Researcher: The target is a pyridoxamine 5'-phosphate oxidase family protein from an unclassified Minwuia, possibly just one domain of it: MKLNGPWSEEKIGAYLGETRLPVRLAAAGTSGGPMVVSLWYLWRDGALWCASTDNAAVVKSLKKDPVCGFEVAREMPPYFGVRGQGRAEILDDGDGLLRELYARYGGAPDHGFADWLLNRDEREVAIRIAPDRMMSWDYRDRMRGAFTPEADD

The starting design is a 69-residue minibinder: MDEKLYKEFMQVIFDIFGILITSKDSEEAEKKIEDLIEDNKELFEKMGDEEIEEGFSSAYYFFLDRINN

Backbone model:
């Protein structure tokens, strides 16, 4: 694993474990150009774990070419985040993972959206992204005087 | 962020998705969403900009992935 930027692997893992932004996942695409999607993720055992349907364009792309890029970062200042590259593996058991992801991102099991999401006819697969390099950036201290958010806002 | 407050907020976000799925057209959806946000405005006022961004961003892009594939 190659690491660039100020964060150790341990701190990258803590950030990825705590943050509930989506992962932005870049794949080679199936129509001659790269594609980007946004997915829920879990950081587990040194990998990003996402769920999608087996017929999703990103899943089809990753089955043909497992090389991918990813990013978990905010749009708004102060700027800090993680970006990386790695390889994806598609695994058949995505239903349980989707339930874990739904809970991680605030979903309640008795909410009506849960029935729509978790009981669909579409086959769910897991996407395991194993990073081979990650980059972090953290401009919070350098930007403190310029972009410090209001305490009450 | 308070985990209880975050979960309360995310239930409203998922209610919005329920409205999007079940409404017959965009006019009905827009009115229902406006009413829902107004009914929960005190909750939204408790949320910081970062929490609102995180909740809407993660849920909206996830929802798009599911409907567009």
């Amino acid at each position: 694993m190659k690491l660039n930027g100020p964060w150790s692997e341990e701190k990258i893992g803590a950030y990825l474990g705590e943050t509930r932004l989506p992962v932005r996942l870049a794949a080679a695409g199936t129509s001659g150009g790269p594609m980007v999607v946004s997915l829920w993720y879990l950081w587990r055992d040194g990998a990003l774990w996402c769920a999608s349907t087996d017929n999703a364009a990103v899943v089809k792309s990753l089955k043909k070419d497992p090389v991918c890029g990813f990013e978990v970062a905010r749009e708004m200042p102060p700027y800090f985040g993680v970006r990386g590259q790695g390889r994806a593996e598609i695994l058949d058991d995505g239903d349980g993972l989707l339930r874990e992801l739904y809970a991680r991102y605030g979903g309640a099991p008795d909410h009506g959206f849960a029935d729509w999401l978790l009981n669909r006819d579409e086959r769910e697969v897991a996407i395991r992204i194993a990073p081979d390099r990650m980059m972090s950036w953290d401009y919070r201290d350098r930007m403190r005087g310029a972009f410090t958010p209001e305490a009450d806002d | 962020m308070d985990e209880k407050l975050y979960k309360e907020f995310m239930q409203v976000i998922f209610d919005i998705f329920g409205i999007l799925i079940t409404s017959k057209d965009s006019e009905e959806a827009e009115k229902k969403i406006e009413d829902l946000i107004e009914d929960n405005k005190e909750l939204f006022e408790k949320m910081g900009d970062e929490e609102i961004e995180e909740g809407f961003s993660s849920a909206y892009y996830f929802f798009l992935d599911r409907i567009n594939n």

How does it sit?

Modeller: All structures and binding effects here are computed, and only experiments could confirm them. The binder's first helix lies against the target's Gly106, His111 and Phe113. Its third helix runs from the target's Arg74 and Met76, past Trp40, to Trp116 and Glu124.

Researcher: The binder's Ser58 touches the target's Leu21 and Tyr105 and makes a backbone hydrogen bond to Trp40. I expect Ser58 to Thr to impair recognition. True?

Modeller: Not true; predicted recognition stays about steady. Threonine hydrogen-bonds to the target's Arg20 backbone and touches Pro22 and Tyr105. One small hydroxyl side chain seems able to replace another. The starting design stays.

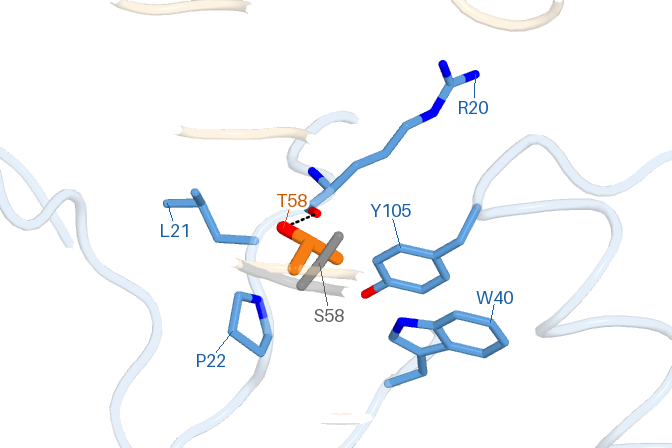
Ser58 to Thr near the target's Arg20, Trp40 and Tyr105, with the old side chain gray, the new one orange and target residues blue. Dashes in these pictures mark polar contacts in a single prediction; the description keeps to bonds found in a majority of the models.

Researcher: Glu53 touches the target's Met76 and hydrogen-bonds to the backbone of Glu75, close to its negative charge. Is Glu53 to Tyr a gain, a loss or neutral?

Modeller: A predicted gain. Tyrosine hydrogen-bonds to the target's Glu75 and rests against it and Met76. Replacing charge repulsion with a neutral ring probably helps. This mutant becomes the best design so far.

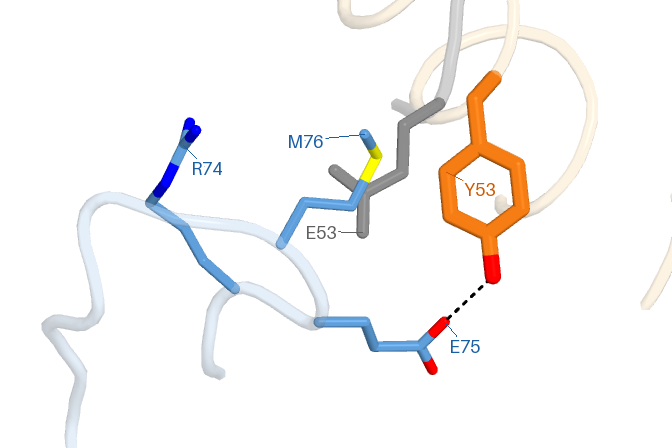
Glu53 to Tyr beside the target's Arg74, Glu75 and Met76.

Researcher: Phe63 nestles against the target's Phe113 and Trp116. How does Phe63 to Leu affect the bound state?

Modeller: It is destabilised in the model. Leucine reaches the target's Trp40 and Phe113 but loses Trp116, while the binder's Phe62 loses the target's Leu117. A ring probably fills this aromatic patch better, so Phe63 stays.

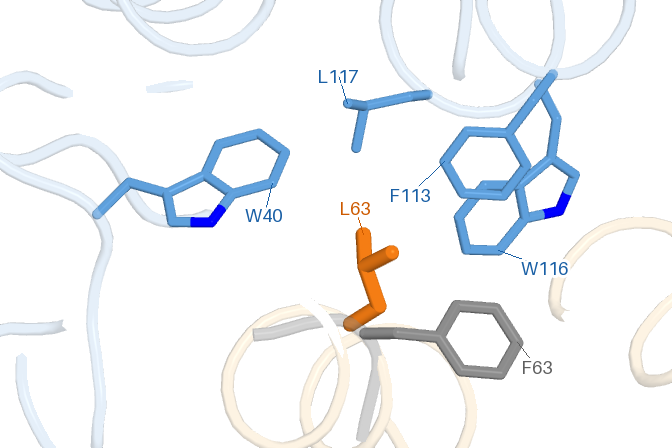
Phe63 to Leu among the target's Trp40, Phe113 and Trp116.

Researcher: Met10 lies against the target's Gly106. Which way does Met10 to Ser shift predicted affinity?

Modeller: Sharply downward. Serine still touches that glycine, so the contacts alone don't explain it. Methionine may supply nonpolar bulk or support the helix, and it is kept.

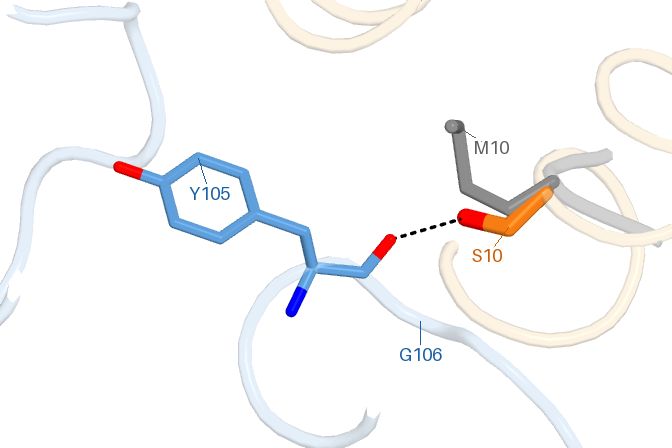
Met10 to Ser by the target's Tyr105 and Gly106.

Researcher: Tyr53 contacts the target's Glu75 and Met76, and Ile67 contacts its Trp116. What follows from Tyr53 to Glu together with Ile67 to Val?

Modeller: Decline, and a large one as predicted. Glutamate forms a salt bridge with the target's Arg74 but again sits near Glu75, and the binder's Glu54 loses its own bridge to Arg74. Valine still touches Trp116. Undoing the earlier gain probably accounts for part of the drop, and the shorter valine may add to it. Neither is kept.

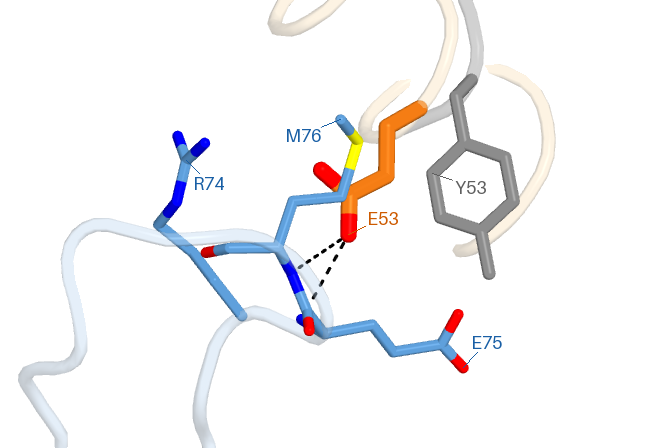
Tyr53 to Glu near the target's Arg74, Glu75 and Met76.

Researcher: Glu3 forms a salt bridge with the target's Arg20, and Tyr61 only grazes its Arg24 and Ser38. Is it true that Glu3 to Val with Tyr61 to His would impair recognition?

Modeller: True, predicted recognition is badly impaired. Valine has no lasting target contact, while histidine settles against the target's Arg24 and Ser38. The lost salt bridge could matter, but the two effects can't be separated. Both substitutions are dropped.

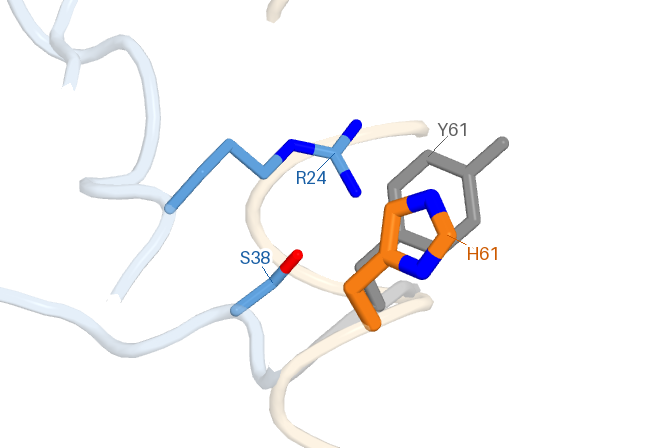
Tyr61 to His beside the target's Arg24 and Ser38.

Researcher: Glu54 touches the target's Leu21 and pairs with its Arg74, while Tyr61 is only lightly engaged. Gain, loss or neutral for Glu54 to Thr plus Tyr61 to Phe?

Modeller: A predicted loss. Threonine keeps the target's Leu21 but has no charge to offer Arg74, and phenylalanine leans on Ser38. Either the missing salt bridge or the missing tyrosine hydroxyl could be responsible. Neither substitution carries forward.

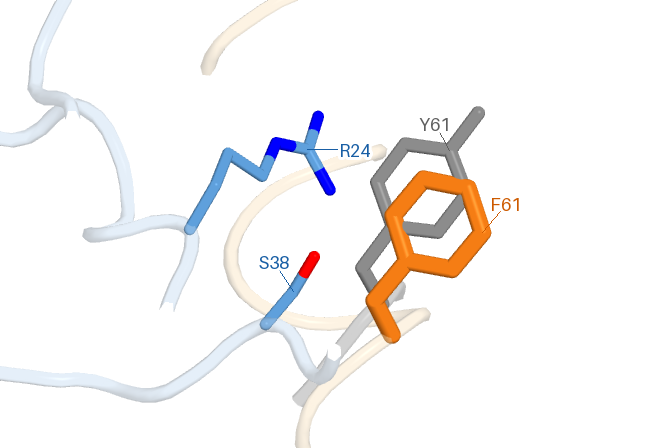
Tyr61 to Phe beside the target's Arg24 and Ser38.

Researcher: Arg66 lies along the target's Leu98, Trp116 and Leu117, hydrogen-bonds to the Ala51 backbone and forms a salt bridge with Glu124. What does Arg66 to Asn do to the bound state?

Modeller: It is strongly destabilised in the prediction. Asparagine trades all that for a hydrogen bond to the target's Arg120. Arginine presumably fits because its long stem covers nonpolar surface while its charged tip reaches the acid. It stays.

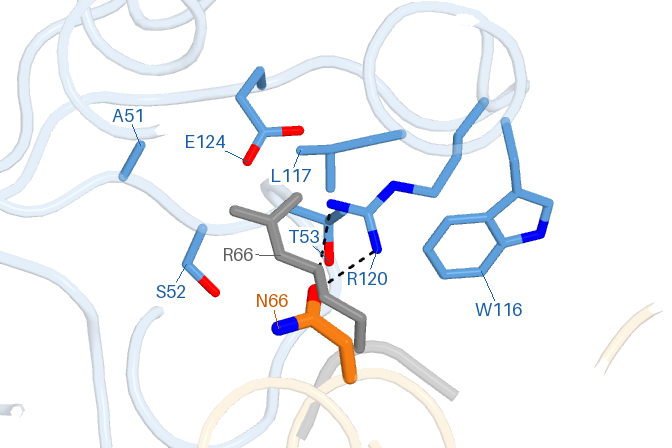
Arg66 to Asn near the target's Ala51, Trp116, Arg120 and Glu124.

Researcher: Phe14 is surrounded by the target's Trp40, Tyr102, Gly107, His111 and Phe113. Where does Phe14 to Met send affinity?

Modeller: Far downward in the prediction, and the binder can't be placed reliably, so the new contacts are unknown. A flexible chain may be a poor stand-in for a flat ring in this aromatic pocket. Phe14 remains.

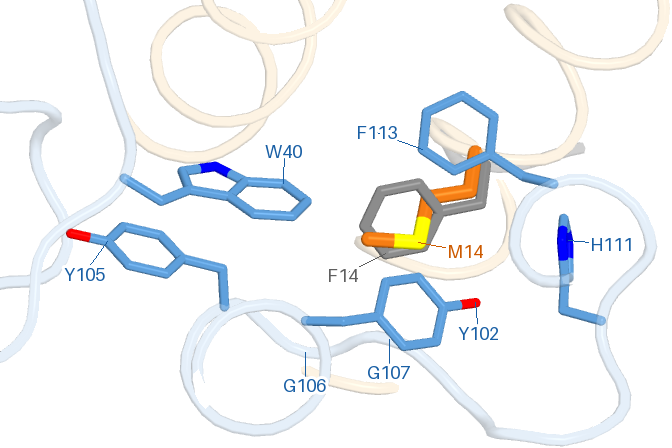
Phe14 to Met among the target's Trp40, Tyr102, His111 and Phe113.

Researcher: Back to Phe63, against the target's Phe113 and Trp116. A verdict on the binding consequence of Phe63 to His?

Modeller: Decline, predicted to be steep, with no trustworthy bound arrangement. Histidine has a ring but is smaller and more polar. Together with the leucine mutant, this suggests a need for a large nonpolar ring. Phenylalanine stays.

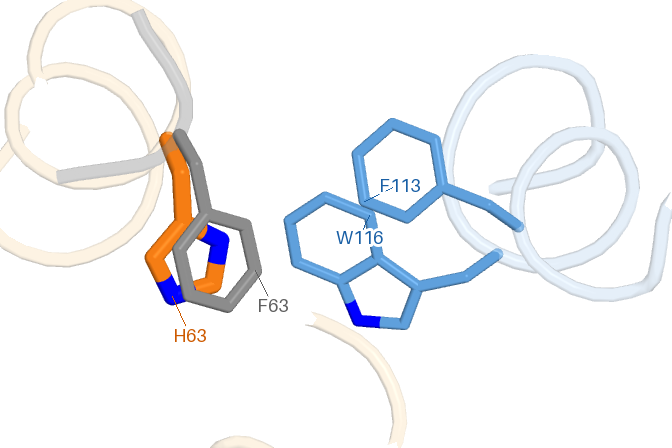
Phe63 to His by the target's Phe113 and Trp116.

Researcher: Phe17 rests on the target's Phe113. Phe17 to Gln would impair recognition: true?

Modeller: True, and severely in the model, which leaves the binder's position uncertain. A polar amide probably covers the target's ring poorly, and it might also weaken the binder's own core. It is not adopted.

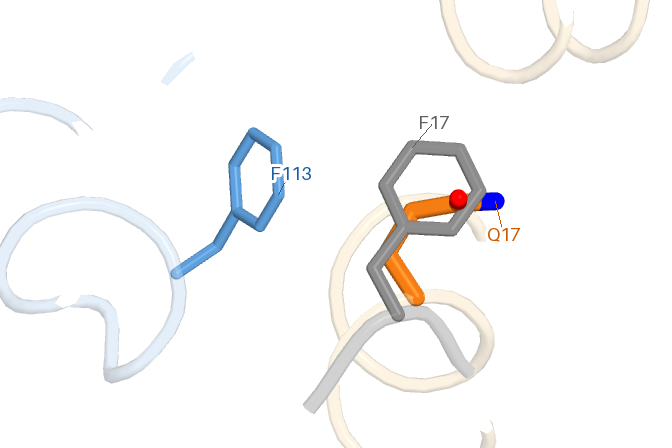
Phe17 to Gln next to the target's Phe113.

Researcher: With Phe14 in its pocket by the target's Trp40, Tyr102 and Phe113, how would you label Phe14 to Trp?

Modeller: A large predicted loss, again without a dependable placement. Tryptophan is aromatic but may be too bulky. Since methionine also fares badly, the pocket seems to select for both size and shape. Phe14 is retained.

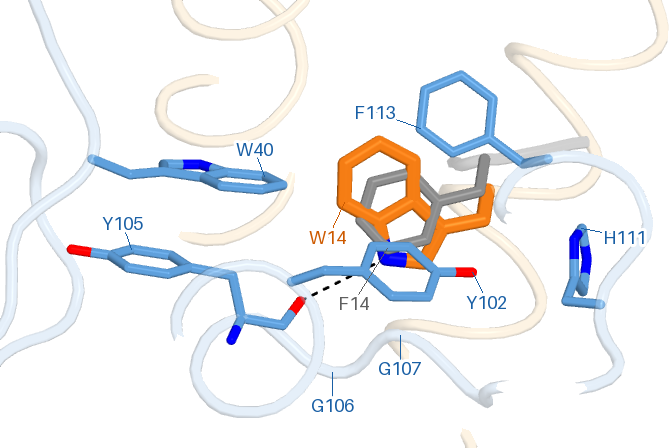
Phe14 to Trp among the target's Trp40, Tyr102, His111 and Phe113.

Researcher: Tyr6 touches the target's Arg20, Tyr105 and Gly106 and hydrogen-bonds to the Tyr105 backbone. How does the bound state respond to Tyr6 to Arg?

Modeller: It is predicted to be stabilised. Arginine touches only the target's Arg20, bringing like charges together, so the contacts offer no explanation. This mutant, carrying Arg6 and Tyr53, is now the best design so far.

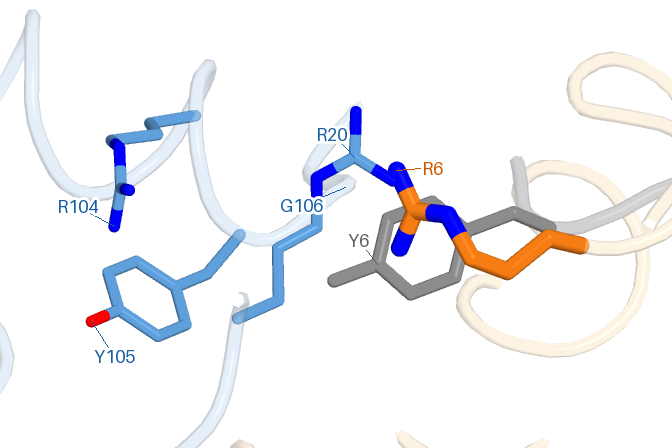
Tyr6 to Arg near the target's Arg20, Tyr105 and Gly106.

Researcher: Gly18 has no stable target contact, and Phe62 touches the target's Leu39, Trp40 and Leu117. Which way does affinity move with Gly18 to Leu and Phe62 to Pro?

Modeller: Upward; predicted affinity rises. Leucine adds contact with the target's Gly112 and Phe113, while proline tucks against Pro22, Ser38, Leu39 and Trp40. Leucine may extend the nonpolar face, and proline, though it often disrupts helices, may let this one sit closer. Neither can be credited alone. Both join the best design so far.

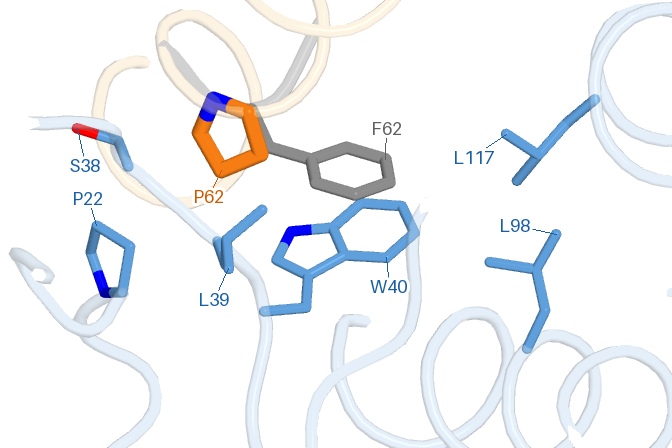
Phe62 to Pro near the target's Pro22, Ser38, Leu39 and Trp40.

Researcher: Phe63, now next to a proline, still meets the target's Phe113 and Trp116. What does Phe63 to Leu do in this setting?

Modeller: Decline, according to the prediction. Leucine again swaps the target's Trp116 for Trp40. The binder's Ala59 also loses the target's Trp40, and its Asp65 loses the target's Val37 and Ser38. The preference for phenylalanine seems to hold in both settings, so it stays.

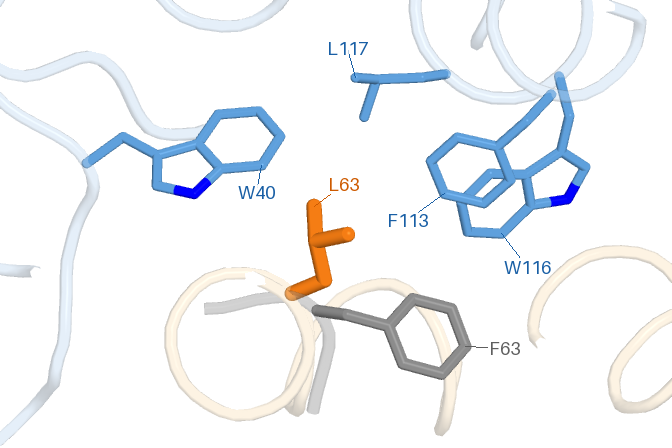
Phe63 to Leu among the target's Trp40, Phe113, Trp116 and Leu117.

Researcher: Glu50 pairs with the target's Arg74 and touches Met76, while Ser57 just brushes its Pro22. Would Glu50 to Ser with Ser57 to Gln impair recognition?

Modeller: No, predicted recognition is about the same. Serine loses the salt bridge and only skims the target's Met76, and glutamine skims Pro22 and Glu75. The bridge may be dispensable because the binder's Glu54 also pairs with that arginine. Neither substitution is kept.

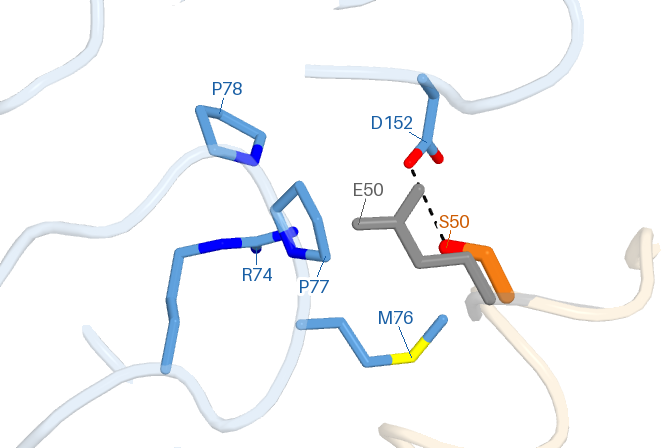
Glu50 to Ser near the target's Arg74 and Met76.

Researcher: Ser58 now makes just its backbone hydrogen bond to the target's Trp40. Gain, loss or neutral for Ser58 to Ala?

Modeller: A large predicted loss. Alanine keeps that bond and touches the target's Tyr105, but the binder's Gln11, Ala59 and Pro62 each lose a contact. Threonine is tolerated in the starting design, so a hydroxyl may help seat the helix, though the contacts don't show how. Ser58 stays.

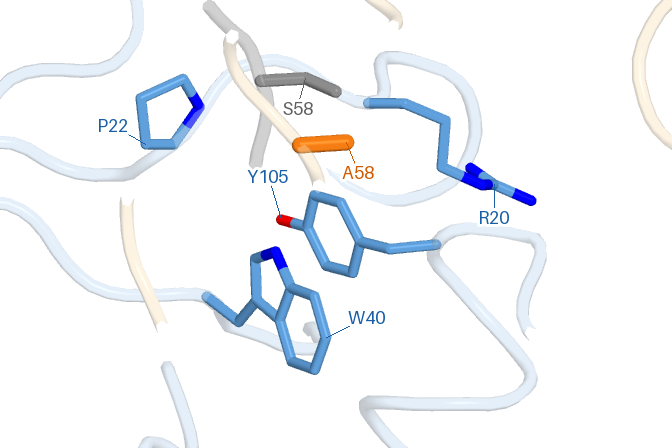
Ser58 to Ala near the target's Pro22, Trp40 and Tyr105.

Researcher: Ser57 has only that faint contact with the target's Pro22. What does Ser57 to Gln do to the bound state by itself?

Modeller: It is essentially unaltered in the model. Glutamine hydrogen-bonds to the target's Glu75, but such a bond may do little more than replace one to water. This also suggests that glutamine isn't masking a large cost of Glu50 to Ser in the double mutant. Ser57 remains.

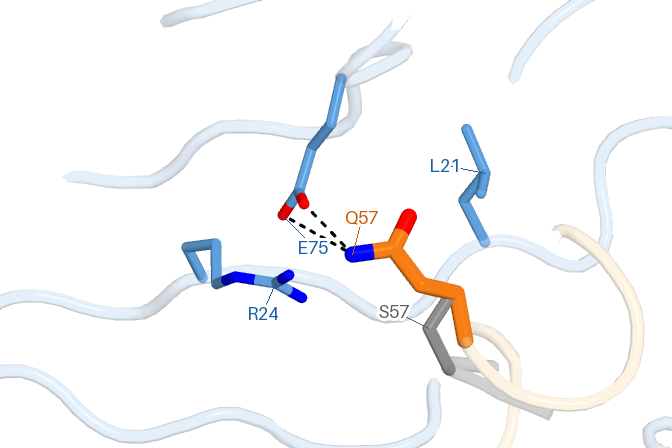
Ser57 to Gln near the target's Leu21, Arg24 and Glu75.

Researcher: Pro62 fits against the target's Pro22, Ser38, Leu39 and Trp40. In which direction does Pro62 to Asn shift affinity?

Modeller: Steeply downward, as computed. Asparagine retains only the target's Trp40, and the binder's Ala59, Phe63 and Asp65 lose contacts too. A site that accommodates phenylalanine or proline probably prefers a nonpolar occupant. Pro62 stays.

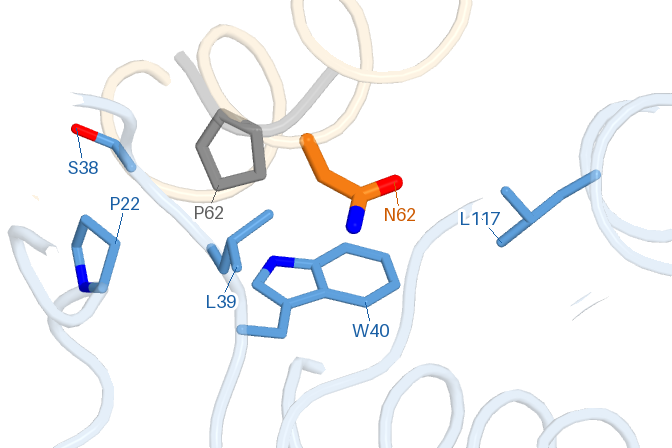
Pro62 to Asn near the target's Pro22, Ser38, Leu39 and Trp40.

Researcher: Which design is best overall?

Modeller: The one with Tyr6 to Arg, Gly18 to Leu, Glu53 to Tyr and Phe62 to Pro. It has a confidently modelled interface and is predicted to bind far better than the starting design. Its sequence is: MDEKLRKEFMQVIFDIFLILITSKDSEEAEKKIEDLIEDNKELFEKMGDEEIYEGFSSAYYPFLDRINN

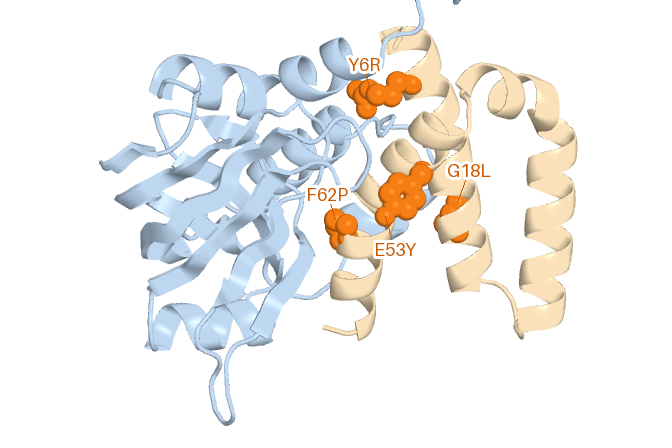
The whole final complex, with the target pale blue, the binder pale orange and the side chains that differ from the start as orange spheres.

Researcher: What does this target want from a binder?

Modeller: The predictions favor nonpolar coverage of the target's Trp40, Phe113 and Trp116. On the binder, that means phenylalanine at 14, 17 and 63, with methionine nearby at 10. Leu18 and Pro62 are favored as a pair. Position 66 suits arginine, which spans nonpolar surface to reach the target's Glu124, and position 58 seems to suit a small hydroxyl side chain. At 53, tyrosine is preferred to an acid beside the target's Glu75. Arginine at 6 is favored for unclear reasons, while positions 50 and 57 appear more forgiving.

The predictions argue against polar replacements at 10, 17, 62 and 63, a larger ring or flexible chain at 14, leucine at 63, alanine at 58 and a short neutral side chain at 66. An extra hydrogen bond alone is no assurance of better predicted binding.